The target is a ribosomal protein eL8/eL30/eS12/Gadd45 domain-containing protein from Halolactibacillus alkaliphilus.

Target sequence: MSNEQKILNLVGLATRARCAVFGEDQILKTIRNKEAKLVLLASDIGANTGKTLTDKSIYYGIPCRTFVEEAQLSQAVGKSRRVAVAITDAGFAKKMLSLLD

Starting nanobody, numbered sequentially along the chain: QVQLVESGGGPVEAGGSLRLSCAASGRTSSINYMAWFRQAPGKEREFLSVLSWSDGSTSIADSVKGRFTMSRDPAKITVYLQMNGLKPEDTAVYYCAAYRRRYGGGRGYDIQFPDWGQGTQVTVSS

Structure prediction before any mutation:
């Protein structure tokens, strides 16, 4: 199993465990209040949204990474049009980062 | 390329103060953010503070808020970390980092901060 697929499985688990937040506004809220432990971006995220999420993640010291396309992210969480996700659990975030880095 | 050089570390007594500096050189015109991190032995690297180069605004981690302050010299590409009320648990290697946004998606897979200094040791004795 590739590291990408392992991360997607963890995102699916985190989503079912209510440790994943979607939507630009909601993700920005979790960044500002420091609930976000990791922000994942689809590699095909729009430039404006990607810049906004990256800049806010940097400013608040939240790890931020891109890895797969929107279609793969959406499929892993059983949703559509998901270009970004915030992981709010430190354990999930640490595991995902170890596979990304 | 951007080179980052930290200085100002060293031994200090508990309750004391230190001011760390990080000077950037090379292709510095593209720097968007500069940040401070630290890493104690056996611990994960810890975010401390970041400064936005465009407007000089800063953000600081809750763990050091009230004791540590980040600033810059606007005439140079240099940032500072003022550390007051130092405690033995502040003992760590302190790193400076820089973020540069790149065209073609400053691939987030770049680990967010691609440029790092070699670090400066801070040792707080009790």
């Amino acid at each position: 199993m590739s590291n990408e697929q392992k991360i997607l499985n963890l995102v699916g688990l985190a989503t079912r465990a209510r440790c994943a937040v979607f939507g630009e506004d909601q993700i920005l809220k979790t960044i500002r209040n420091k609930e976000a432990k990791l922000v994942l971006l689809a590699s095909d995220i729009g430039a404006n949204t990607g810049k906004t999420l990256t800049d806010k993640s940097i400013y608040y010291g939240i790890p931020c990474r891109t890895f797969v396309e929107e279609a793969q992210l959406s499929q892993a969480v059983g949703k559509s049009r998901r270009v970004a996700v915030a992981i709010t659990d430190a354990g999930f975030a640490k595991k995902m980062l170890s596979l990304l880095d | 390329q951007v080179q980052l050089v930290e200085s100002g570390g060293g031994p200090v007594e508990a309750g004391g103060s230190l001011r760390l500096s990080c000077a950037a050189s090379g292709r510095t015109s593209s720097i968007n953010y500069m940040a401070w991190f630290r890493q104690a032995p056996g611990k994960e690297r810890e975010f401390l503070s970041v400064l936005s180069w465009s407007d000089g605004s800063t953000s600081i981690a809750d763990s050091v808020k009230g004791r540590f302050t980040m600033s810059r010299d606007p005439a140079k590409i240099t940032v500072y970390l003022q550390m007051n009320g130092l405690k033995p648990e502040d003992t760590a290697v302190y790193y400076c980092a820089a973020y540069r946004r790149r065209y073609g998606g400053g691939r987030g897979y770049d680990i967010q901060f691609p440029d790092w200094g070699q670090g400066t040791q801070v040792t707080v004795s009790s």

All structures and binding outcomes here are model predictions, not measurements.

The first design makes the swap Tyr33Met in the binder's CDR1, where the tyrosine rests against target Ile58. Predicted binding is weaker, and the starting sequence remains the baseline. Methionine lies against target Asp55 and Ile58 in a shifted pose, so a flexible chain may support this helix less well than a rigid ring.

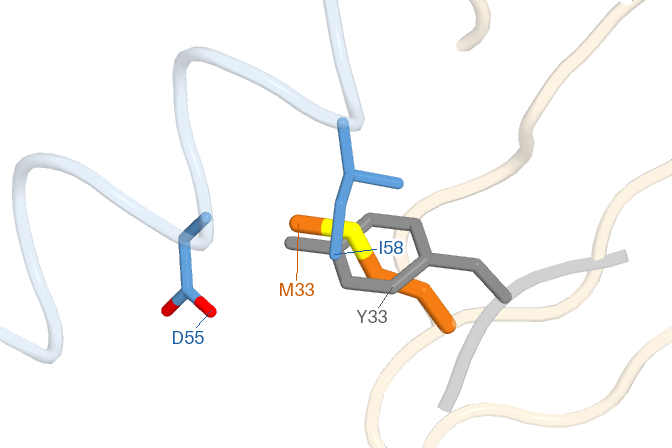
Tyr33Met beside target Asp55 and Ile58, with the old side chain in gray, the new one in orange and target residues in blue. Only one of the repeated predictions is pictured each time, with dashes for its possible hydrogen bonds; the discussion ignores those that don't recur across predictions.

Ile111Ala shortens a CDR3 side chain that only grazes target Arg65 and Asp101. The result is a predicted gain, and this design becomes the baseline. The pose shifts, and Ala111 nestles against target Ile58 and Cys64, forming a backbone-to-backbone hydrogen bond with Cys64. Removing bulk probably lets the loop approach the target's strand.

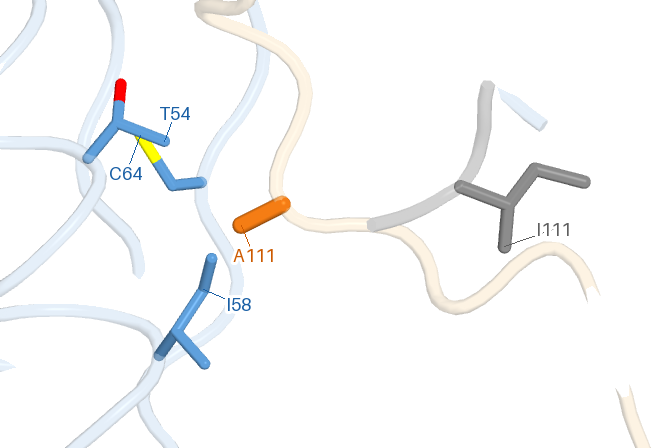
Ile111Ala with target Thr54, Ile58 and Cys64.

One design combines Thr58Ile in CDR2 with Gly108Leu, Asp110Tyr and Gln112Leu in CDR3. Binder Thr58 hydrogen-bonds through its backbone to target Tyr59, Gly108 has no stable partner, Asp110 brushes target Thr54, Cys64 and Arg65, and Gln112 leans on that arginine. The predicted loss is large, and the swaps are dropped. The model cannot place the binder reliably. Added hydrophobic bulk may crowd the loop, but no single swap can be blamed.

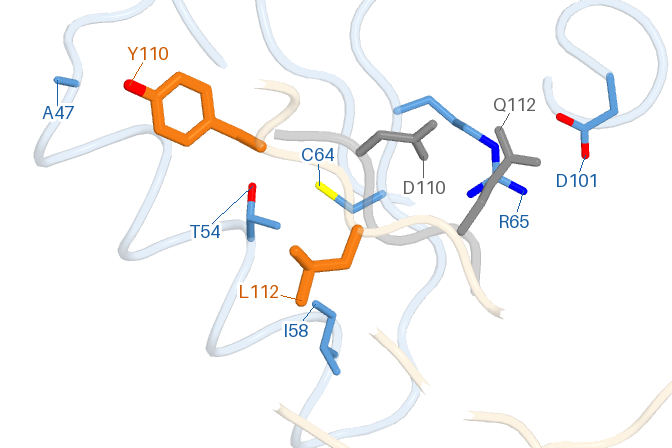
Asp110Tyr and Gln112Leu with target residues including Thr54, Ile58, Cys64 and Arg65.

Gly108Ala and Asp110Pro alter the same free glycine and lightly engaged aspartate in CDR3. Together they are expected to reduce affinity sharply, so the baseline stands. No dependable pose emerges. Both swaps restrict the backbone, which may keep this version of the loop from fitting.

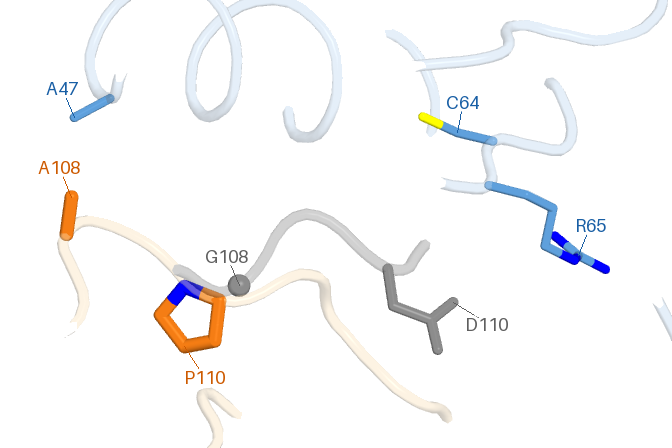
Asp110Pro and Gly108Ala with target Ala47, Cys64 and Arg65.

Next, Asp110Pro is joined by Thr58Ala, Arg101Leu and Ala111Val. Binder Arg101 forms a salt bridge with target Asp55 while sitting near the like-charged Lys51; Thr58 and Ala111 supply the backbone bonds to target Tyr59 and Cys64. The combination is computed to be unfavorable and is set aside. In a shifted pose, Leu101 meets target Ile58, Ala58 and Val111 make only faint contact, and Pro110 makes none that lasts. Binder Phe113 also moves from target Ile58 to Asp101. Losing the salt bridge and both backbone bonds plausibly outweighs the new packing.

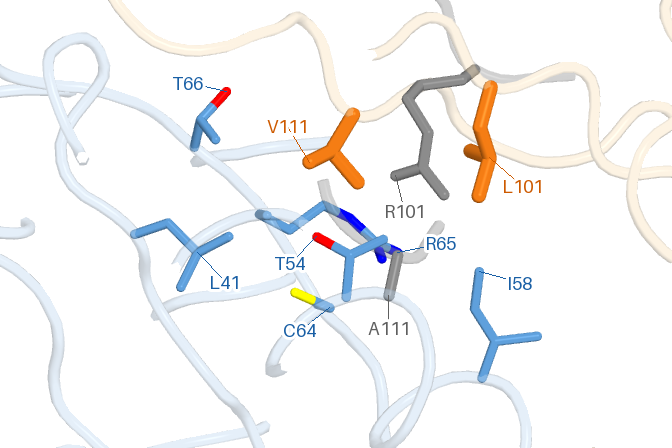
Ala111Val and Arg101Leu with target residues including Thr54, Ile58 and Cys64.

Gly108Phe puts a ring at a CDR3 position with no lasting target contact. Predicted binding is essentially unchanged, and the baseline keeps glycine. Phe108 makes a backbone hydrogen bond to target Thr66, but its ring finds nothing to pack against, which may be why it adds little.

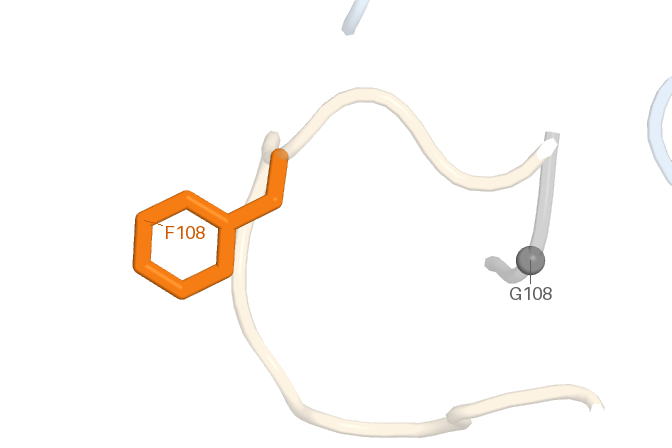
Gly108Phe, with no target residue near enough to be drawn.

Tyr109Asp replaces a CDR3 ring that lies on target Ile45, Gly50 and Lys51 and hydrogen-bonds to the backbone of Ala47. This brings a predicted loss and is not kept. Aspartate holds no stable contact, even with Lys51 in the area. A short, charged group may prefer water to this patch at the start of the helix.

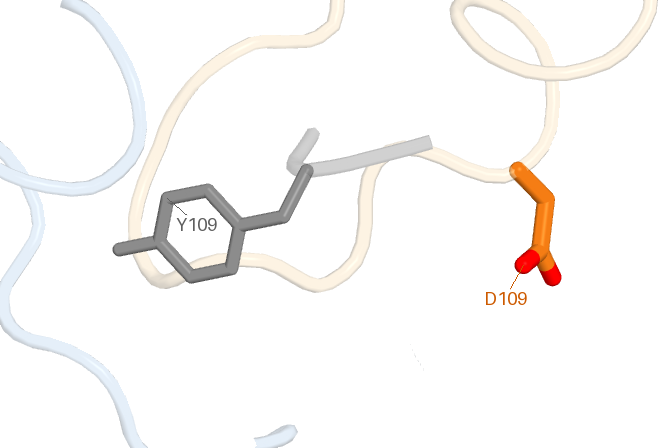
Tyr109Asp, with no target residue within drawing range.

Phe113Tyr adds a hydroxyl to a CDR3 ring that sits against target Ile58. The swap is computed to be about neutral, leaving the baseline as it is. Tyrosine only skims Ile58, suggesting that close packing from this position matters little.

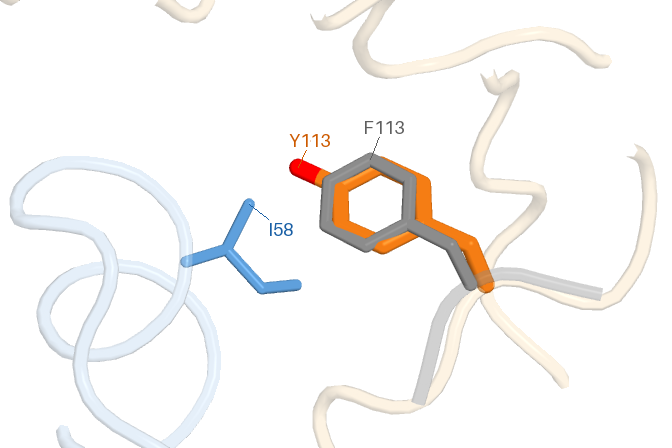
Phe113Tyr with target Ile58.

Another design brings together Tyr33Gln, Arg107Trp, Ala111Val and Phe113Val. In the baseline, binder Tyr33, Ala111 and Phe113 all touch target Ile58. Tyr33 also hydrogen-bonds to target Asp55, Ala111 bonds to Cys64, and Arg107 grazes Ala47. Predicted binding is much weaker, and none of the swaps is retained. The binder has no credible placement, perhaps because three contacts around Ile58 are disturbed at once.

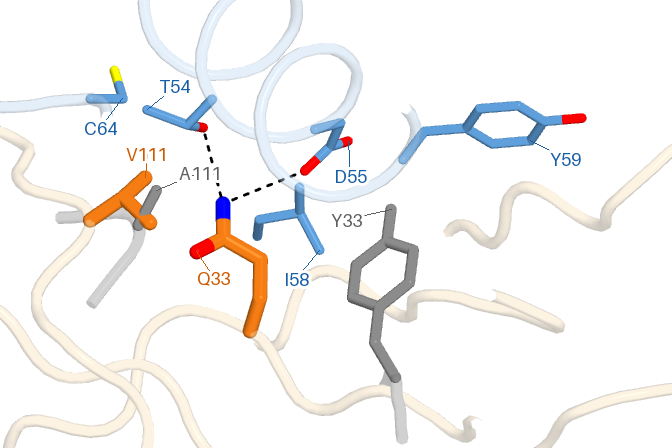
Ala111Val and Tyr33Gln with target Thr54, Asp55, Ile58, Tyr59 and Cys64.

Tyr109Gly removes the whole side chain that covers target Ile45, Gly50 and Lys51 and bonds to Ala47. There is no appreciable predicted change, and tyrosine stays in the baseline. Gly109 makes a backbone hydrogen bond to target Thr54. Glycine's flexibility may open an alternative fit that aspartate cannot reach, so the ring is dispensable in this setting.

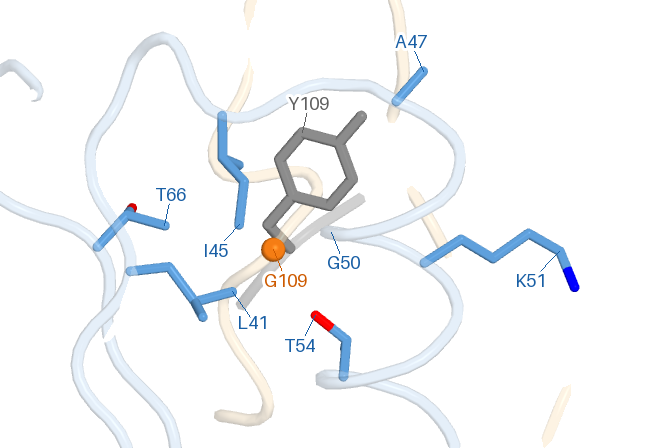
Tyr109Gly with target residues including Ile45, Ala47, Gly50, Lys51 and Thr54.

Near the start of CDR3, Tyr99Leu exchanges an aromatic residue resting on target Ile58 for an aliphatic one. The model gives a large predicted loss, and the swap is discarded. Leucine still reaches Ile58, though the pose shifts. The contacts alone do not explain the size of the loss; the ring may help to shape the loop.

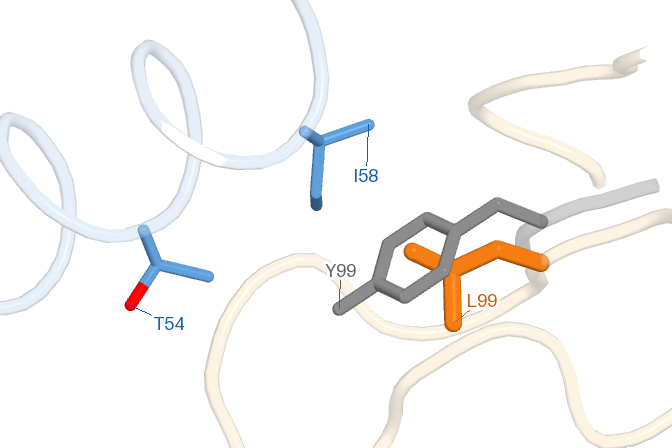
Tyr99Leu with target Thr54 and Ile58.

Ser59Ala in CDR2 is tested with Arg101Phe, Ala111Gly and Phe113Asp. Binder Ser59 lies against target Tyr59 and hydrogen-bonds to its backbone, Arg101 pairs with target Asp55, Ala111 holds Cys64 and Ile58, and Phe113 also touches Ile58. This set is expected to reduce affinity greatly and goes no further. The predicted pose is unreliable. Removing two polar anchors while placing a charge beside a hydrophobic residue could account for this, though the effects cannot be separated.

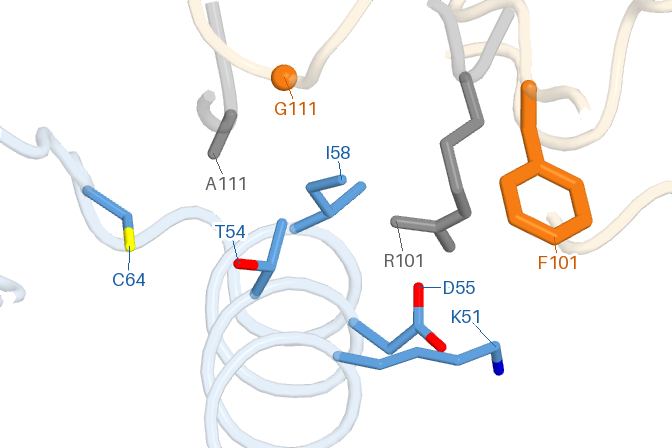
Ala111Gly and Arg101Phe with target Lys51, Thr54, Asp55, Ile58 and Cys64.

Arg101Val and Gln112Tyr replace the binder's salt-bridge partner for target Asp55 and the glutamine lying along target Arg65. The pair is computed to be unfavorable, so the baseline holds. Val101 meets target Thr54, Tyr112 just reaches Cys64, and binder Tyr103 picks up target Lys51 and Asp55. These contacts apparently fail to make up for losing the salt bridge, the Ala111 backbone bond and the packing of Phe113 on Ile58.

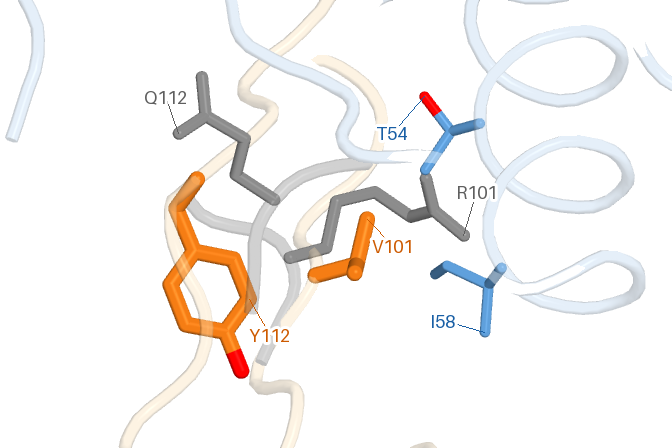
Gln112Tyr and Arg101Val with target Thr54 and Ile58.

Tyr99Gln, Gly108Trp, Tyr109Ile and Asp110Asn all fall in CDR3. The two tyrosines cover target Ile58 and the patch around Gly50, respectively, while Gly108 and Asp110 make little or no contact. A steep predicted loss follows, and the baseline is unchanged. The model settles on no trustworthy pose. Losing the Tyr99 ring is a plausible contributor, given the leucine result, but is not isolated here.

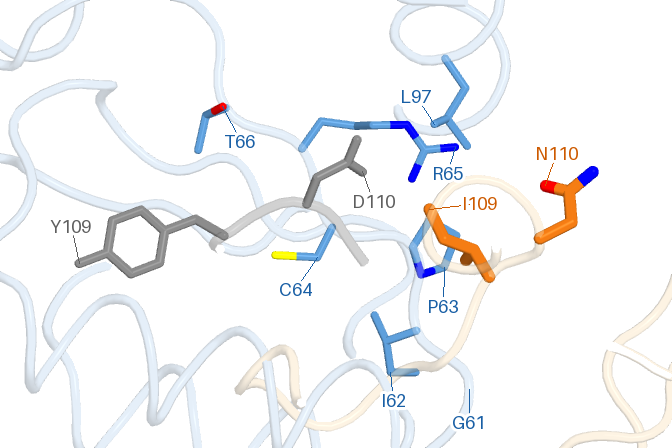
Tyr109Ile and Asp110Asn with target residues including Pro63, Cys64, Arg65 and Thr66.

Gly108Ala and Asp110Pro return, this time with Gly104Tyr and Phe113Thr. Neither glycine has a regular partner, Asp110 brushes target Thr54, Cys64 and Arg65, and Phe113 rests on Ile58. The design is expected to enhance affinity, and all four swaps enter the baseline. Pro110 now packs against target Thr54, Asp55 and Ile58, while binder Gln112 gains contact with Cys64 and hydrogen bonds to the backbone and side chain of Thr66. Ala111 gives up its hold on Ile58 and Cys64. Ala108 and Thr113 lightly touch target Lys51 and Arg65, respectively, and Tyr104 has no stable contact. Since the swaps at 108 and 110 fare badly as a pair, Tyr104, Thr113 or both probably allow the loop to adopt this new arrangement.

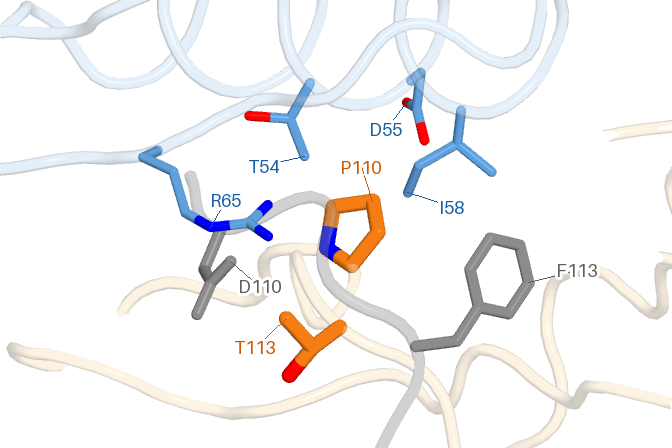
Asp110Pro and Phe113Thr with target Thr54, Asp55, Ile58 and Arg65.

Ser30Gly in CDR1 and Arg100Leu in CDR3 change two residues with no consistent target contact. Predicted binding is stronger, and both are carried into the baseline. Neither new residue engages the target, but binder Tyr109 gains packing on target Ala47 and a hydrogen bond to its backbone. The benefit is probably indirect, through loop shape, and cannot be assigned to either swap.

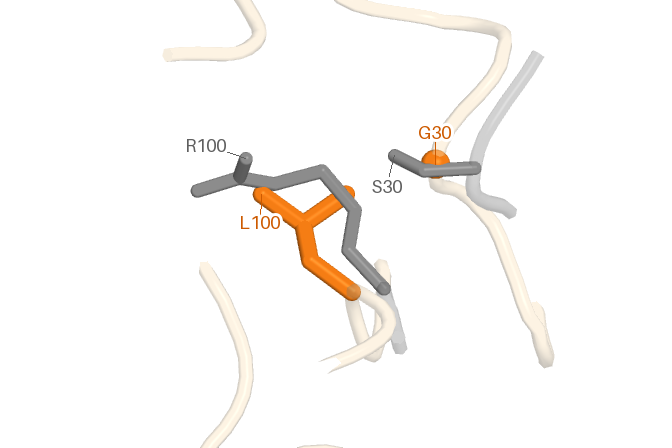
Ser30Gly and Arg100Leu, with no target residue close enough to appear.

Tyr109Asn replaces a ring that now lies across target Ala47, Gly50 and Lys51 and hydrogen-bonds to the backbones of Ala47 and Lys51. It is computed to be highly unfavorable, and tyrosine is retained. No convincing pose remains. Like aspartate, asparagine seems to offer neither tyrosine's reach nor glycine's freedom, although glycine was tested only in the earlier loop.

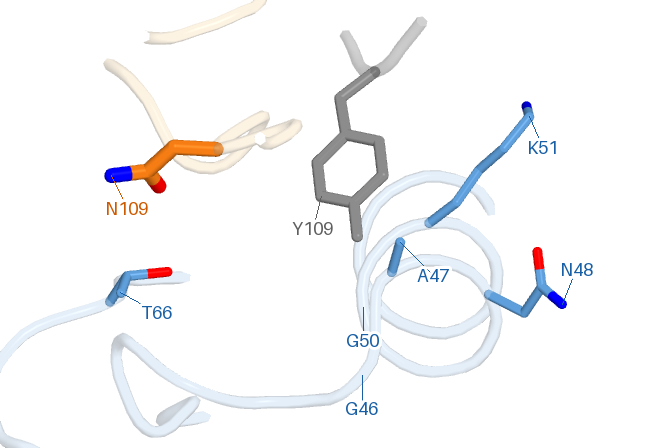
Tyr109Asn with target residues including Ala47, Gly50 and Lys51.

Tyr33Pro is paired with Tyr104Trp. Binder Tyr33 contacts target Asp55 and Ile58, and in the current baseline Tyr104 hydrogen-bonds to the backbone of target Ser43. The predicted loss is severe, so neither swap is adopted. The binder's position becomes uncertain. Both hydroxyls disappear and proline may distort CDR1, so either swap could be responsible.

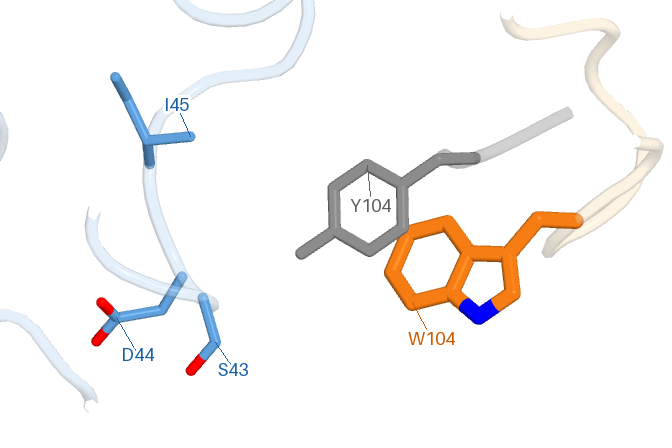
Tyr104Trp with target Ser43, Asp44 and Ile45.

Tyr104Gly and Ala108Gly restore two original glycines, replacing the tyrosine bonded to target Ser43 and the alanine that grazes target Lys51. Predicted binding is far weaker, and the baseline keeps both residues. The pose shifts, leaving Gly104 without a partner and Gly108 skimming target Ser43, Asp44 and Ile45. Binder Arg107 trades target Ala47 and Asn48 for a salt bridge with Asp44, and binder Glu44 loses its packing on target Lys94. Binder Tyr109 and Ala111 gain contacts with target Thr54 and Cys64, respectively, but the two glycines may leave the loop too loose to benefit.

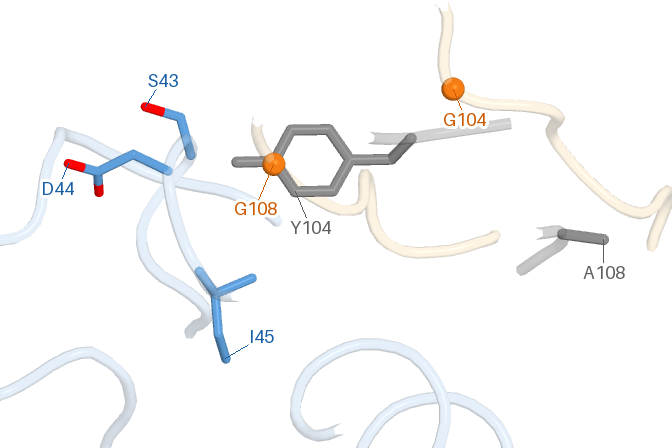
Ala108Gly and Tyr104Gly with target Ser43, Asp44 and Ile45.

The best design overall carries Ser30Gly, Arg100Leu, Gly104Tyr, Gly108Ala, Asp110Pro, Ile111Ala and Phe113Thr. Its predicted binding is far stronger than that of the starting nanobody, and its interface is modelled with confidence.

Final sequence: QVQLVESGGGPVEAGGSLRLSCAASGRTSGINYMAWFRQAPGKEREFLSVLSWSDGSTSIADSVKGRFTMSRDPAKITVYLQMNGLKPEDTAVYYCAAYLRRYYGGRAYPAQTPDWGQGTQVTVSS

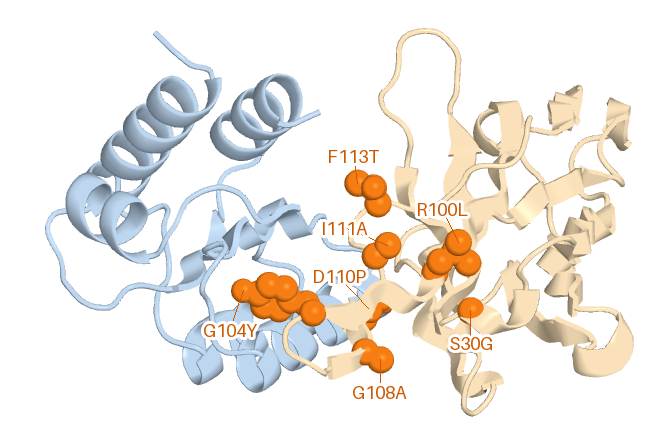
The whole final complex, with the target in pale blue, the binder in pale orange and side chains that differ from the start as orange spheres.

The predictions favor a binder that surrounds target Ile58 with rings: tyrosines at binder positions 33 and 99, and proline at 110 when the rest of the loop accommodates it. Tyr33 also hydrogen-bonds to target Asp55. Next door, target Tyr59 takes hydrogen bonds from binder Ser57, Thr58 and Ser59 and packing from Val50. In the framework, binder Phe47 covers target Tyr60 and Gly61, and Glu44 pairs with target Lys94, though neither was varied.

On either side of the helix, the predictions favor CDR3 side chains that can reach target backbone groups: Tyr104 to Ser43, Tyr109 to Ala47 and Lys51, and Gln112 to Thr66, with Arg107 also bonding to target Asn48. A small residue at binder position 111 is preferred to the original isoleucine. The predictions argue against losing the rings at 33 or 99, placing a short polar side chain at 109, or returning both 104 and 108 to glycine. Every design that replaces Arg101 also has weaker predicted binding, though that swap is never made alone. CDR3 is best judged as a unit, since the same swaps can accompany a predicted loss in one loop and a predicted gain in another.